# Editing an antibody against a bacterial endonuclease

The target is a bacterial endonuclease, or possibly one domain of it: MYYIYAIVSEVDQRIYVGFTTDVQKRLKEHNNGKTTSTKGYRPWNILVVEEVTNREEARKREKYLKSGIGKEYLKRHRDT

The starting antibody Fv, numbered sequentially along each chain, is: VH: QVQLQESGPGLVKPSETLSLTCTVSGFIVSFFYLHWVRQAPGKGLEWLGVINPSGRTLYNTPFTSRLTISVDTSKNQFSLKLSSVTAADTAVYYCARENDTYFEHWGQGTLVTVSS VL: EIVLTQSPDFQSVTPKEKVTITCRASQSVGTYLHWYQQKPDQSPKLLIKHISTLESGIPSRFSGSGSGTDFTLTINSLEAEDAATYYCQQLKDLRVTFGQGTKLEIK

Folding the sequences together gives this model.
């Protein structure tokens, strides 16, 4: 079981998108400074989590959510 | 492995507060958008509201003054309180988890009857 | 508020026939339109997500189509176990609405 996740920075509200098999573990890694692109903007909070059935679908969904249209979808969720 | 289950009193007196808990397993309650939906006997599905991972809520307009949805992260539960109930609030109440705008995981539903 | 209107409200159908149920939205819902089946005393069951994507484990006789404001659920060869109530659902603008439901019964 794969999960797509989007997290939001408490520092400047920027959004990071990734996928993982364990969201809780991955969120802790981000907040412990183990990911270069996110360590400077800690702490991070969950914005969206989605189930996907396999890795290929996870990569497709990740790519979509990183696109301009996908980012607007995530920003709408952040701003509610 | 994902499971949601509603629990609470099946009978509530008019003017009192209906209170339900959704206990979940297989996921962390604070990571998902979590909804309450109800269905009066013989009627259609009616959306009540949602709570998001940040703890913010959005309620269906007729319920904004009476409805509270909350999360207890320590118990991996979320709950519904509906105040000042009448017979019109008699329904089966469902909790459901959102995935990309649709609901693939629902509780089994619990009937709540509002009667003297 | 986005209102979803289904048609028909009720239909009595013969096995093996093609069944078509429509859902009309009061404004465009993009791809955020989904279909559910509900049998008596059961929770709703997701059939089709995002207009036309069949949920895993759902028989291929079910299909969905449409765009904008007009959507259709089709059962190409009805089986007895398909007797149920069907709902469309949208979540384009953060507020959920459901259609009023379409009840299918077997003749």
């Amino acid at each position: 079981m794969y999960y797509i996740y989007a997290i939001v920075s408490e520092v400047d509200q920027r959004i990071y998108v990734g996928f993982t098999t364990d969201v809780q573990k991955r969120l802790k890694e981000h907040n412990n400074g183990k990911t270069t692109s996110t360590k400077g903007y800690r702490p991070w909070n969950i914005l969206v989590v989605e189930e996907v059935t396999n890795r290929e679908e996870a990569r497709k969904r990740e790519k979509y959510l990183k696109s301009g249209i996908g980012k607007e979808y995530l920003k709408r969720h952040r701003d509610t | 492995q994902v499971q949601l289950q509603e629990s609470g009193p099946g009978l509530v007196k008019p003017s009192e507060t209906l209170s339900l808990t959704c206990t979940v397993s297989g996921f962390i309650v604070s990571f998902f958008y979590l909804h309450w939906v109800r269905q009066a006997p013989g009627k259609g599905l009616e959306w009540l509201g949602v709570i998001n991972p940040s703890g913010r809520t959005l309620y269906n307009t007729p319920f904004t003054s009476r409805l509270t949805i909350s999360v207890d992260t320590s118990k991996n539960q979320f709950s519904l309180k509906l105040s000042s109930v009448t017979a019109a609030d008699t329904a089966v109440y469902y909790c459901a988890r959102e995935n990309d705008t649709y609901f693939e995981h629902w509780g089994q539903g619990t009937l709540v009857t509002v009667s003297s | 508020e986005i209102v979803l209107t289904q048609s028909p409200d009720f239909q009595s159908v013969t096995p093996k026939e093609k069944v078509t149920i429509t859902c009309r939205a009061s404004q465009s819902v993009g791809t955020y339109l989904h279909w559910y089946q509900q049998k008596p005393d059961q929770s709703p069951k997701l059939l089709i997500k995002h207009i036309s994507t069949l949920e895993s484990g759902i028989p291929s006789r079910f299909s969905g189509s449409g765009s904008g404001t007009d959507f259709t659920l089709t059962i190409n060869s009805l089986e007895a176990e398909d007797a149920a109530t069907y709902y469309c659902q949208q979540l384009k603008d953060l507020r959920v609405t459901f259609g009023q439901g379409t009840k299918l019964e077997i003749k």

All structures and binding effects here are computed predictions rather than measurements.

## 1. Heavy-chain F32R/light-chain L94F

Set against the starting design, the F32R/L94F mutant is predicted to bind far more weakly. Heavy-chain Phe32 originally rests on target Val49, and light-chain Leu94 on target His77 and Thr80. The mutant cannot be placed reliably. A charge beside nonpolar valine is a plausible cost, but either edit could be responsible.

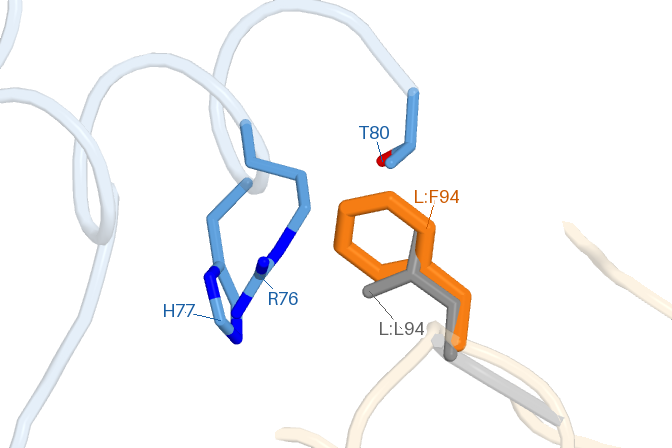
Light-chain L94F, overlaid on the earlier pose near target Arg76, His77 and Thr80, with the old side chain gray, the new one orange and target residues blue. Each close-up shows one of several predicted models, with close polar atoms joined by dashes; some don't hold up in repeat predictions, and the text doesn't count them.

## 2. Heavy-chain N99T/light-chain L94Y

Following N99T/L94Y, predicted binding is greatly reduced. Heavy-chain Asn99 touches target Glu50 and hydrogen-bonds to the Glu51 backbone, whereas threonine finds no lasting partner here. Light-chain Tyr94 trades target His77 for Arg76 and keeps Thr80. New hydrogen bonds from heavy-chain Tyr33 and Glu98 to target His77 apparently do not compensate.

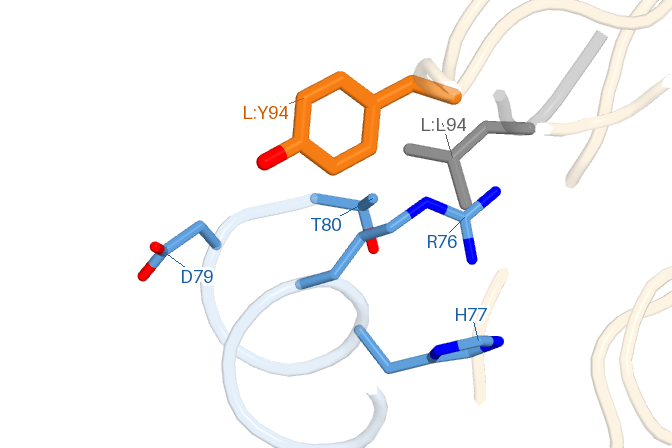
Light-chain L94Y with target Arg76, His77, Asp79 and Thr80.

## 3. Heavy-chain R97Y/light-chain L94I

The R97Y/L94I mutant is expected to bind less tightly than the running best, still the starting design. Heavy-chain Arg97 forms a salt bridge with target Glu51. Tyrosine still touches that glutamate but cannot pair with its charge, a likely cost. Light-chain Ile94 also loses target His77.

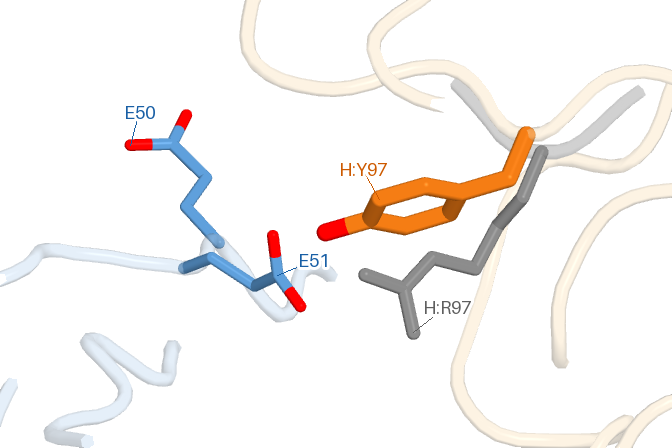
Heavy-chain R97Y with target Glu50 and Glu51.

## 4. Heavy-chain Y33F/light-chain L94G

Think of Y33F/L94G as a predicted upgrade to binding. Without its hydroxyl, the ring at heavy-chain position 33 switches from target His77 to Val48, a nonpolar strand residue that plausibly suits phenylalanine. Light-chain Gly94 gives up leucine's contacts. Neither edit is isolated, and both enter the running best.

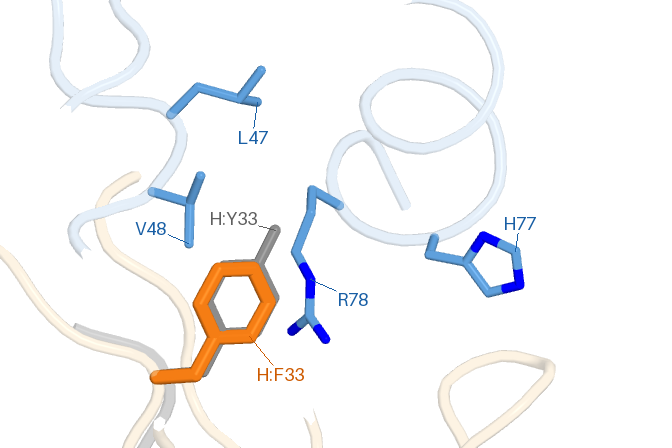
Heavy-chain Y33F with target Leu47, Val48 and His77.

## 5. Heavy-chain F33H/R56K

With F33H/R56K, the modelled association seems to deteriorate. Heavy-chain Phe33 sits against target Val48, while the smaller, more polar histidine only grazes Leu47, Val48 and His77. Heavy-chain Lys56 preserves arginine's hydrogen bond to the target Thr80 backbone, so looser ring packing may be the likelier cause.

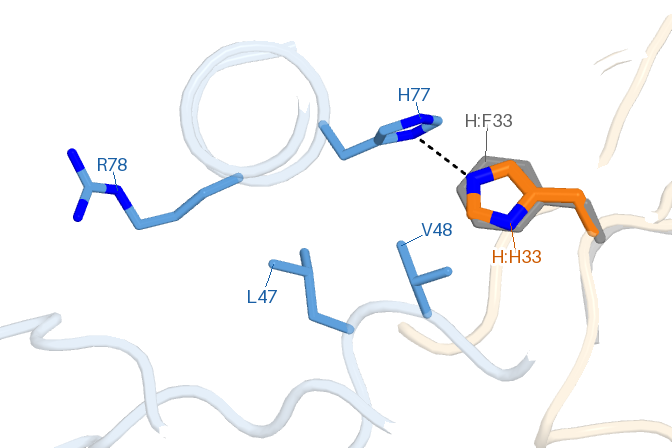
Heavy-chain F33H with target Leu47, Val48 and His77.

## 6. Heavy-chain F31Q/light-chain D93G

Mutant F31Q/D93G is predicted to be strongly affinity-lowering. Heavy-chain Phe31 covers target Val23, Gln24, Ile46 and Val49, a mostly nonpolar patch spanning a helix and a strand. Light-chain Asp93 has no stable partner. Polar glutamine probably suits that patch poorly, though the mutant's own contacts are unresolved.

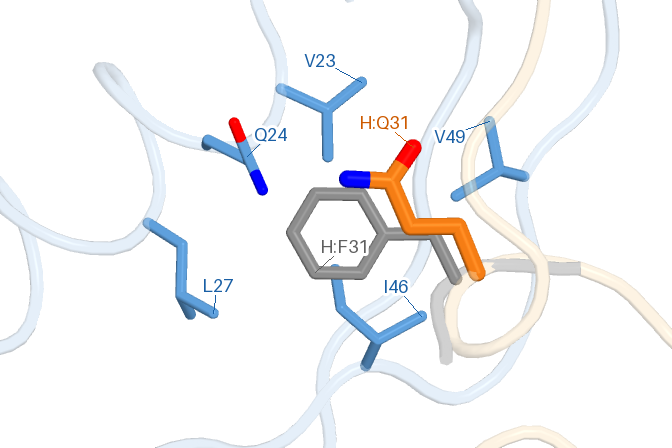
Heavy-chain F31Q with target Val23, Gln24, Ile46 and Val49.

## 7. Heavy-chain F31Y/F32I

Versus the running best, F31Y/F32I is computed to bind far more weakly. Heavy-chain Tyr31 brings a hydroxyl to that same patch, while Ile32 removes a ring that lies against target Tyr3 and Val49. Added polarity or altered shape could hurt, but no dependable pose emerges to distinguish them.

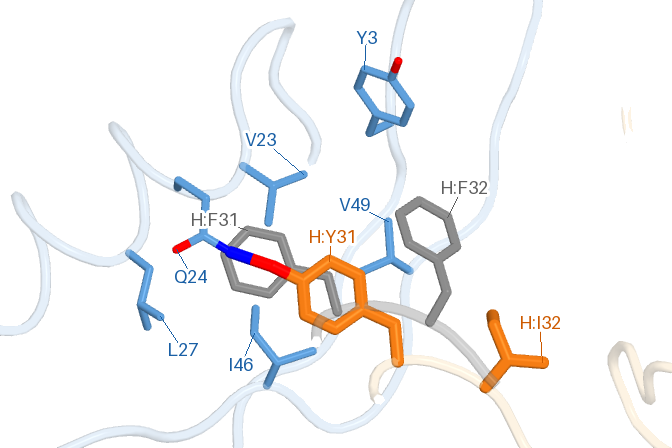
Heavy-chain F31Y/F32I with target Tyr3, Val23, Ile46 and Val49.

## 8. Heavy-chain I28L/T101D

After I28L/T101D, predicted binding falls sharply. Beforehand, heavy-chain Ile28 leans on target Gln24, and heavy-chain Thr101 just brushes target Tyr73. One edit moves a branch and the other adds negative charge. The mutant's placement is uncertain, and these modest contacts do not explain so large a loss.

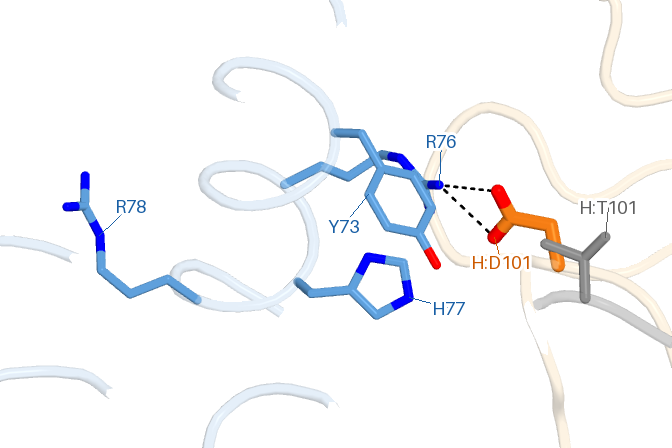
Heavy-chain T101D with target Tyr73, Arg76 and His77.

## 9. Heavy-chain F31R/F33N

The F31R/F33N mutant is expected to bind much less tightly than the running best. It replaces the rings covering target Val23, Ile46, Val48 and Val49 with charged and polar groups, which are costly to pull out of water. That may explain why no convincing complex appears.

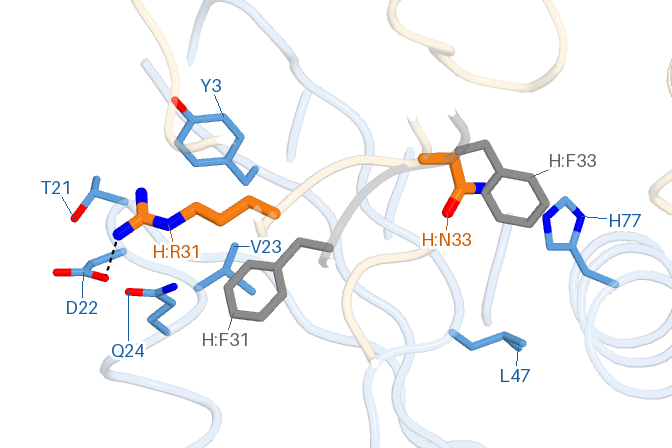
Heavy-chain F31R/F33N with target Val23, Gln24, Leu47 and His77.

## 10. Heavy-chain F31K/F33Q

Consider F31K/F33Q a major downgrade to predicted binding. The same rings give way to flexible lysine and glutamine, and again the new contacts cannot be trusted. The repetition suggests that this surface prefers hydrophobic partners.

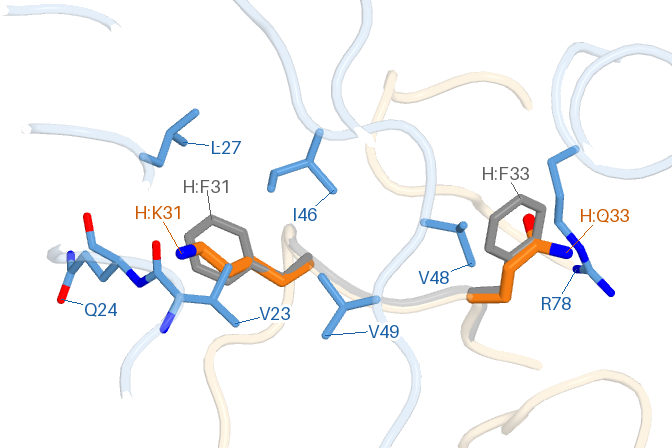
Heavy-chain F31K/F33Q, overlaid on the earlier pose, with target Val23, Ile46, Val48 and Val49.

## 11. Heavy-chain F31L/N99T

With F31L/N99T, the modelled association seems to improve. Heavy-chain Leu31 stays hydrophobic and holds target Val23, Gln24 and Ile46, though it misses Val49. Heavy-chain Thr99 loses the hydrogen bond to target Glu51 but keeps touching Glu50. Nearby, heavy-chain Glu98 gains a hydrogen bond to target His77, and heavy-chain Asp100 and Thr101 settle against target Tyr73.

This loop adjustment may supply the gain. Since N99T also appears in mutant 2, its value may depend on the accompanying residues. Both edits carry forward.

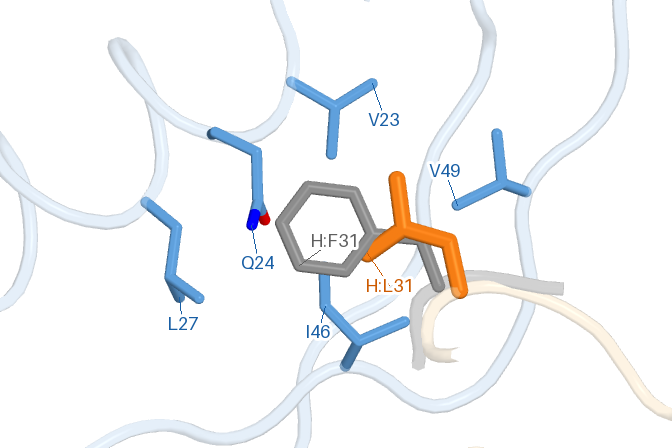
Heavy-chain F31L with target Val23, Gln24, Ile46 and Val49.

## 12. Heavy-chain L31F/light-chain G94L

Mutant L31F/G94L is computed to be affinity-enhancing. Both edits restore starting residues. Heavy-chain Phe31 reaches target Val49 again. Light-chain Leu94 lies against target Arg76, where glycine only skims Thr80, although light-chain Tyr32 loses its own contact with that arginine. Fuller packing at either site could help, and this becomes the running best.

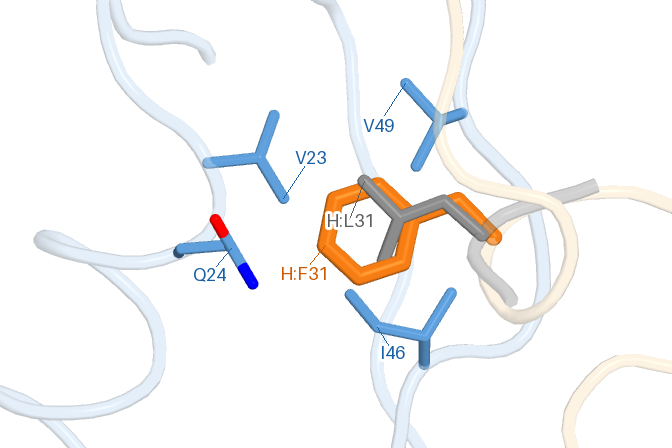
Heavy-chain L31F with target Val23, Gln24, Ile46 and Val49.

## 13. Heavy-chain L58Y/D100N

Following L58Y/D100N, predicted binding is much reduced. Heavy-chain Asp100 forms a salt bridge with target Arg61 and touches Tyr73. Neutral asparagine avoids repulsion from target Glu50, but offers Arg61 only a hydrogen bond and leaves Tyr73. Heavy-chain Tyr58, unlike leucine, hydrogen-bonds to the target Thr80 backbone.

The lost charge pair may outweigh these gains. Heavy-chain Phe31 and Phe33 also slip off target Val49 and Leu47, respectively, so the cause may be broader.

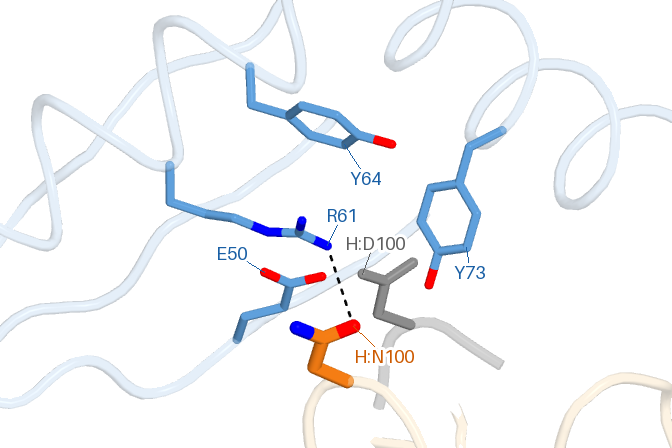
Heavy-chain D100N with target Glu50, Arg61 and Tyr73.

## 14. Heavy-chain F31L/F33Y

The F31L/F33Y mutant is predicted to bind far less tightly than the running best. Heavy-chain Leu31 again misses target Val49. Heavy-chain Tyr33 keeps target His77 but exchanges packing against Leu47 and Val48 for a hydrogen bond to the Leu47 backbone. Because leucine is tolerated in mutant 11, suspicion leans toward the hydroxyl, though both edits uncover the strand.

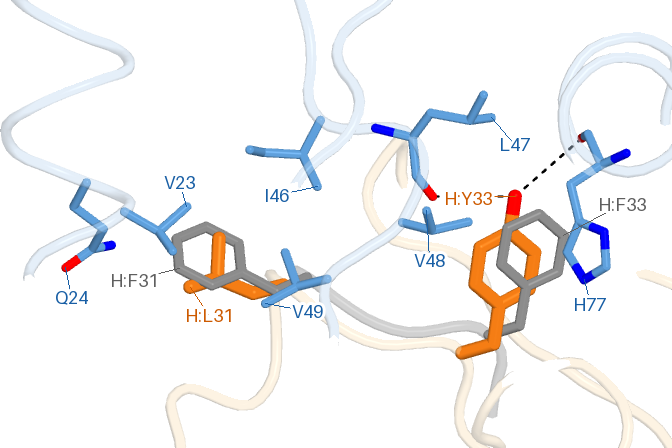
Heavy-chain F31L/F33Y with target Ile46, Leu47, Val48, Val49 and His77.

## 15. Heavy-chain F33Y/light-chain L94E

Think of F33Y/L94E as a steep downgrade to expected binding. The hydroxyl returns to the ring facing target Leu47, Val48 and His77, while glutamate replaces the leucine beside target Arg76. A salt bridge might seem possible there, but no reliable structure supports one. The result fits a preference for heavy-chain Phe33 without isolating it.

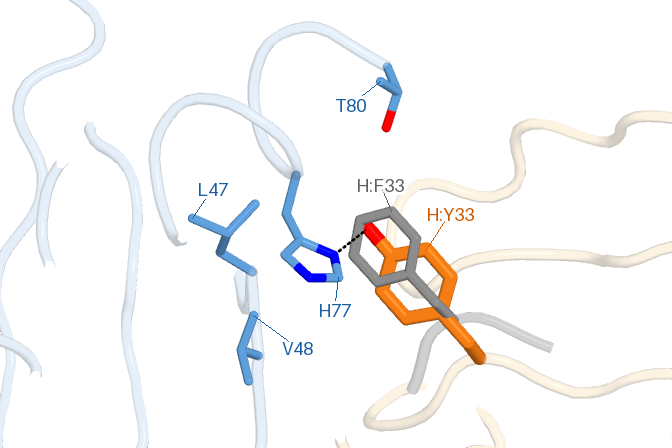
Heavy-chain F33Y with target Leu47, Val48, His77 and Thr80.

## 16. Heavy-chain F32G/T101Q

With F32G/T101Q, the modelled association seems to deteriorate severely. Heavy-chain Gly32 removes the ring against target Val49 and may loosen its loop. Heavy-chain Gln101 lengthens a side chain that already meets target Tyr73. Either could disrupt the fit, and the mutant's binding geometry remains unclear.

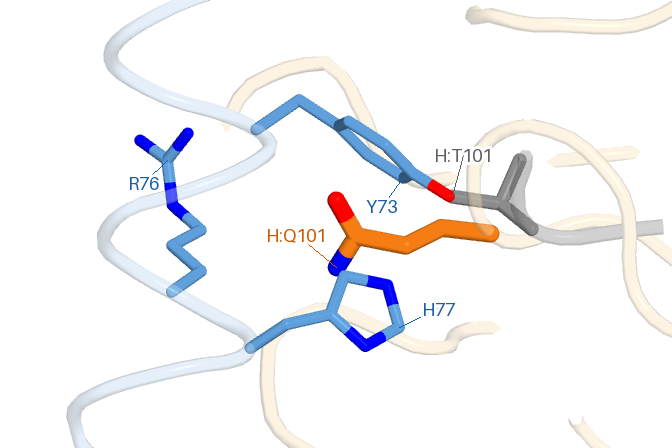
Heavy-chain T101Q with target Tyr73, Arg76 and His77.

## What this target wants from a binder

The best design overall is mutant 12: VH: QVQLQESGPGLVKPSETLSLTCTVSGFIVSFFFLHWVRQAPGKGLEWLGVINPSGRTLYNTPFTSRLTISVDTSKNQFSLKLSSVTAADTAVYYCARETDTYFEHWGQGTLVTVSS VL: EIVLTQSPDFQSVTPKEKVTITCRASQSVGTYLHWYQQKPDQSPKLLIKHISTLESGIPSRFSGSGSGTDFTLTINSLEAEDAATYYCQQLKDLRVTFGQGTKLEIK

It differs from the start only by heavy-chain Y33F/N99T, yet its predicted binding is far better and its interface is modelled with confidence.

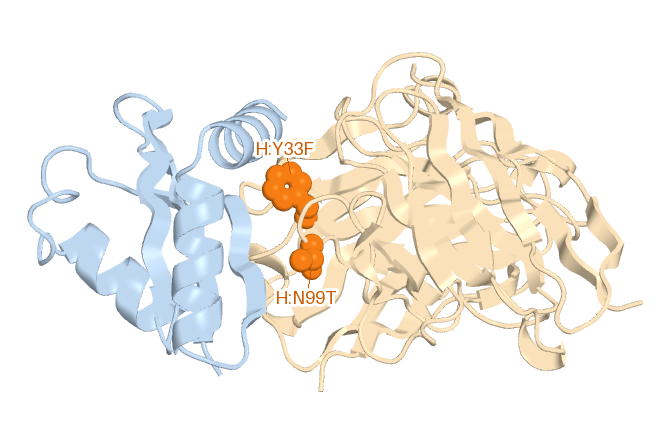
The whole final complex, with the target pale blue, the binder pale orange and the side chains that differ from the start as orange spheres.

The predictions favor hydrophobic cover for the target strand from Ile46 to Val49. Heavy-chain Phe31, Phe32 and Phe33 provide it, with Phe31 also reaching the target helix at Val23 and Gln24. Leucine appears workable at heavy-chain position 31 but covers less.

Around that core, they favor complementary charges: heavy-chain Arg97 for target Glu51, and heavy-chain Asp100 for target Arg61. Heavy-chain Glu98 hydrogen-bonds to target His77, and the compact heavy-chain Thr99 and Thr101 fit against target Glu50 and Tyr73, respectively. Light-chain Leu94 adds packing against target Arg76.

The predictions argue against polar or charged replacements for the phenylalanines, even tyrosine, and against removing the heavy-chain Phe32 ring or neutralizing either salt bridge. Because the edits come in pairs, these preferences remain inferences. Extra hydrogen bonds deserve particular caution, as mutants 2, 13 and 14 each gain some while losing other contacts, and all have much weaker predicted binding.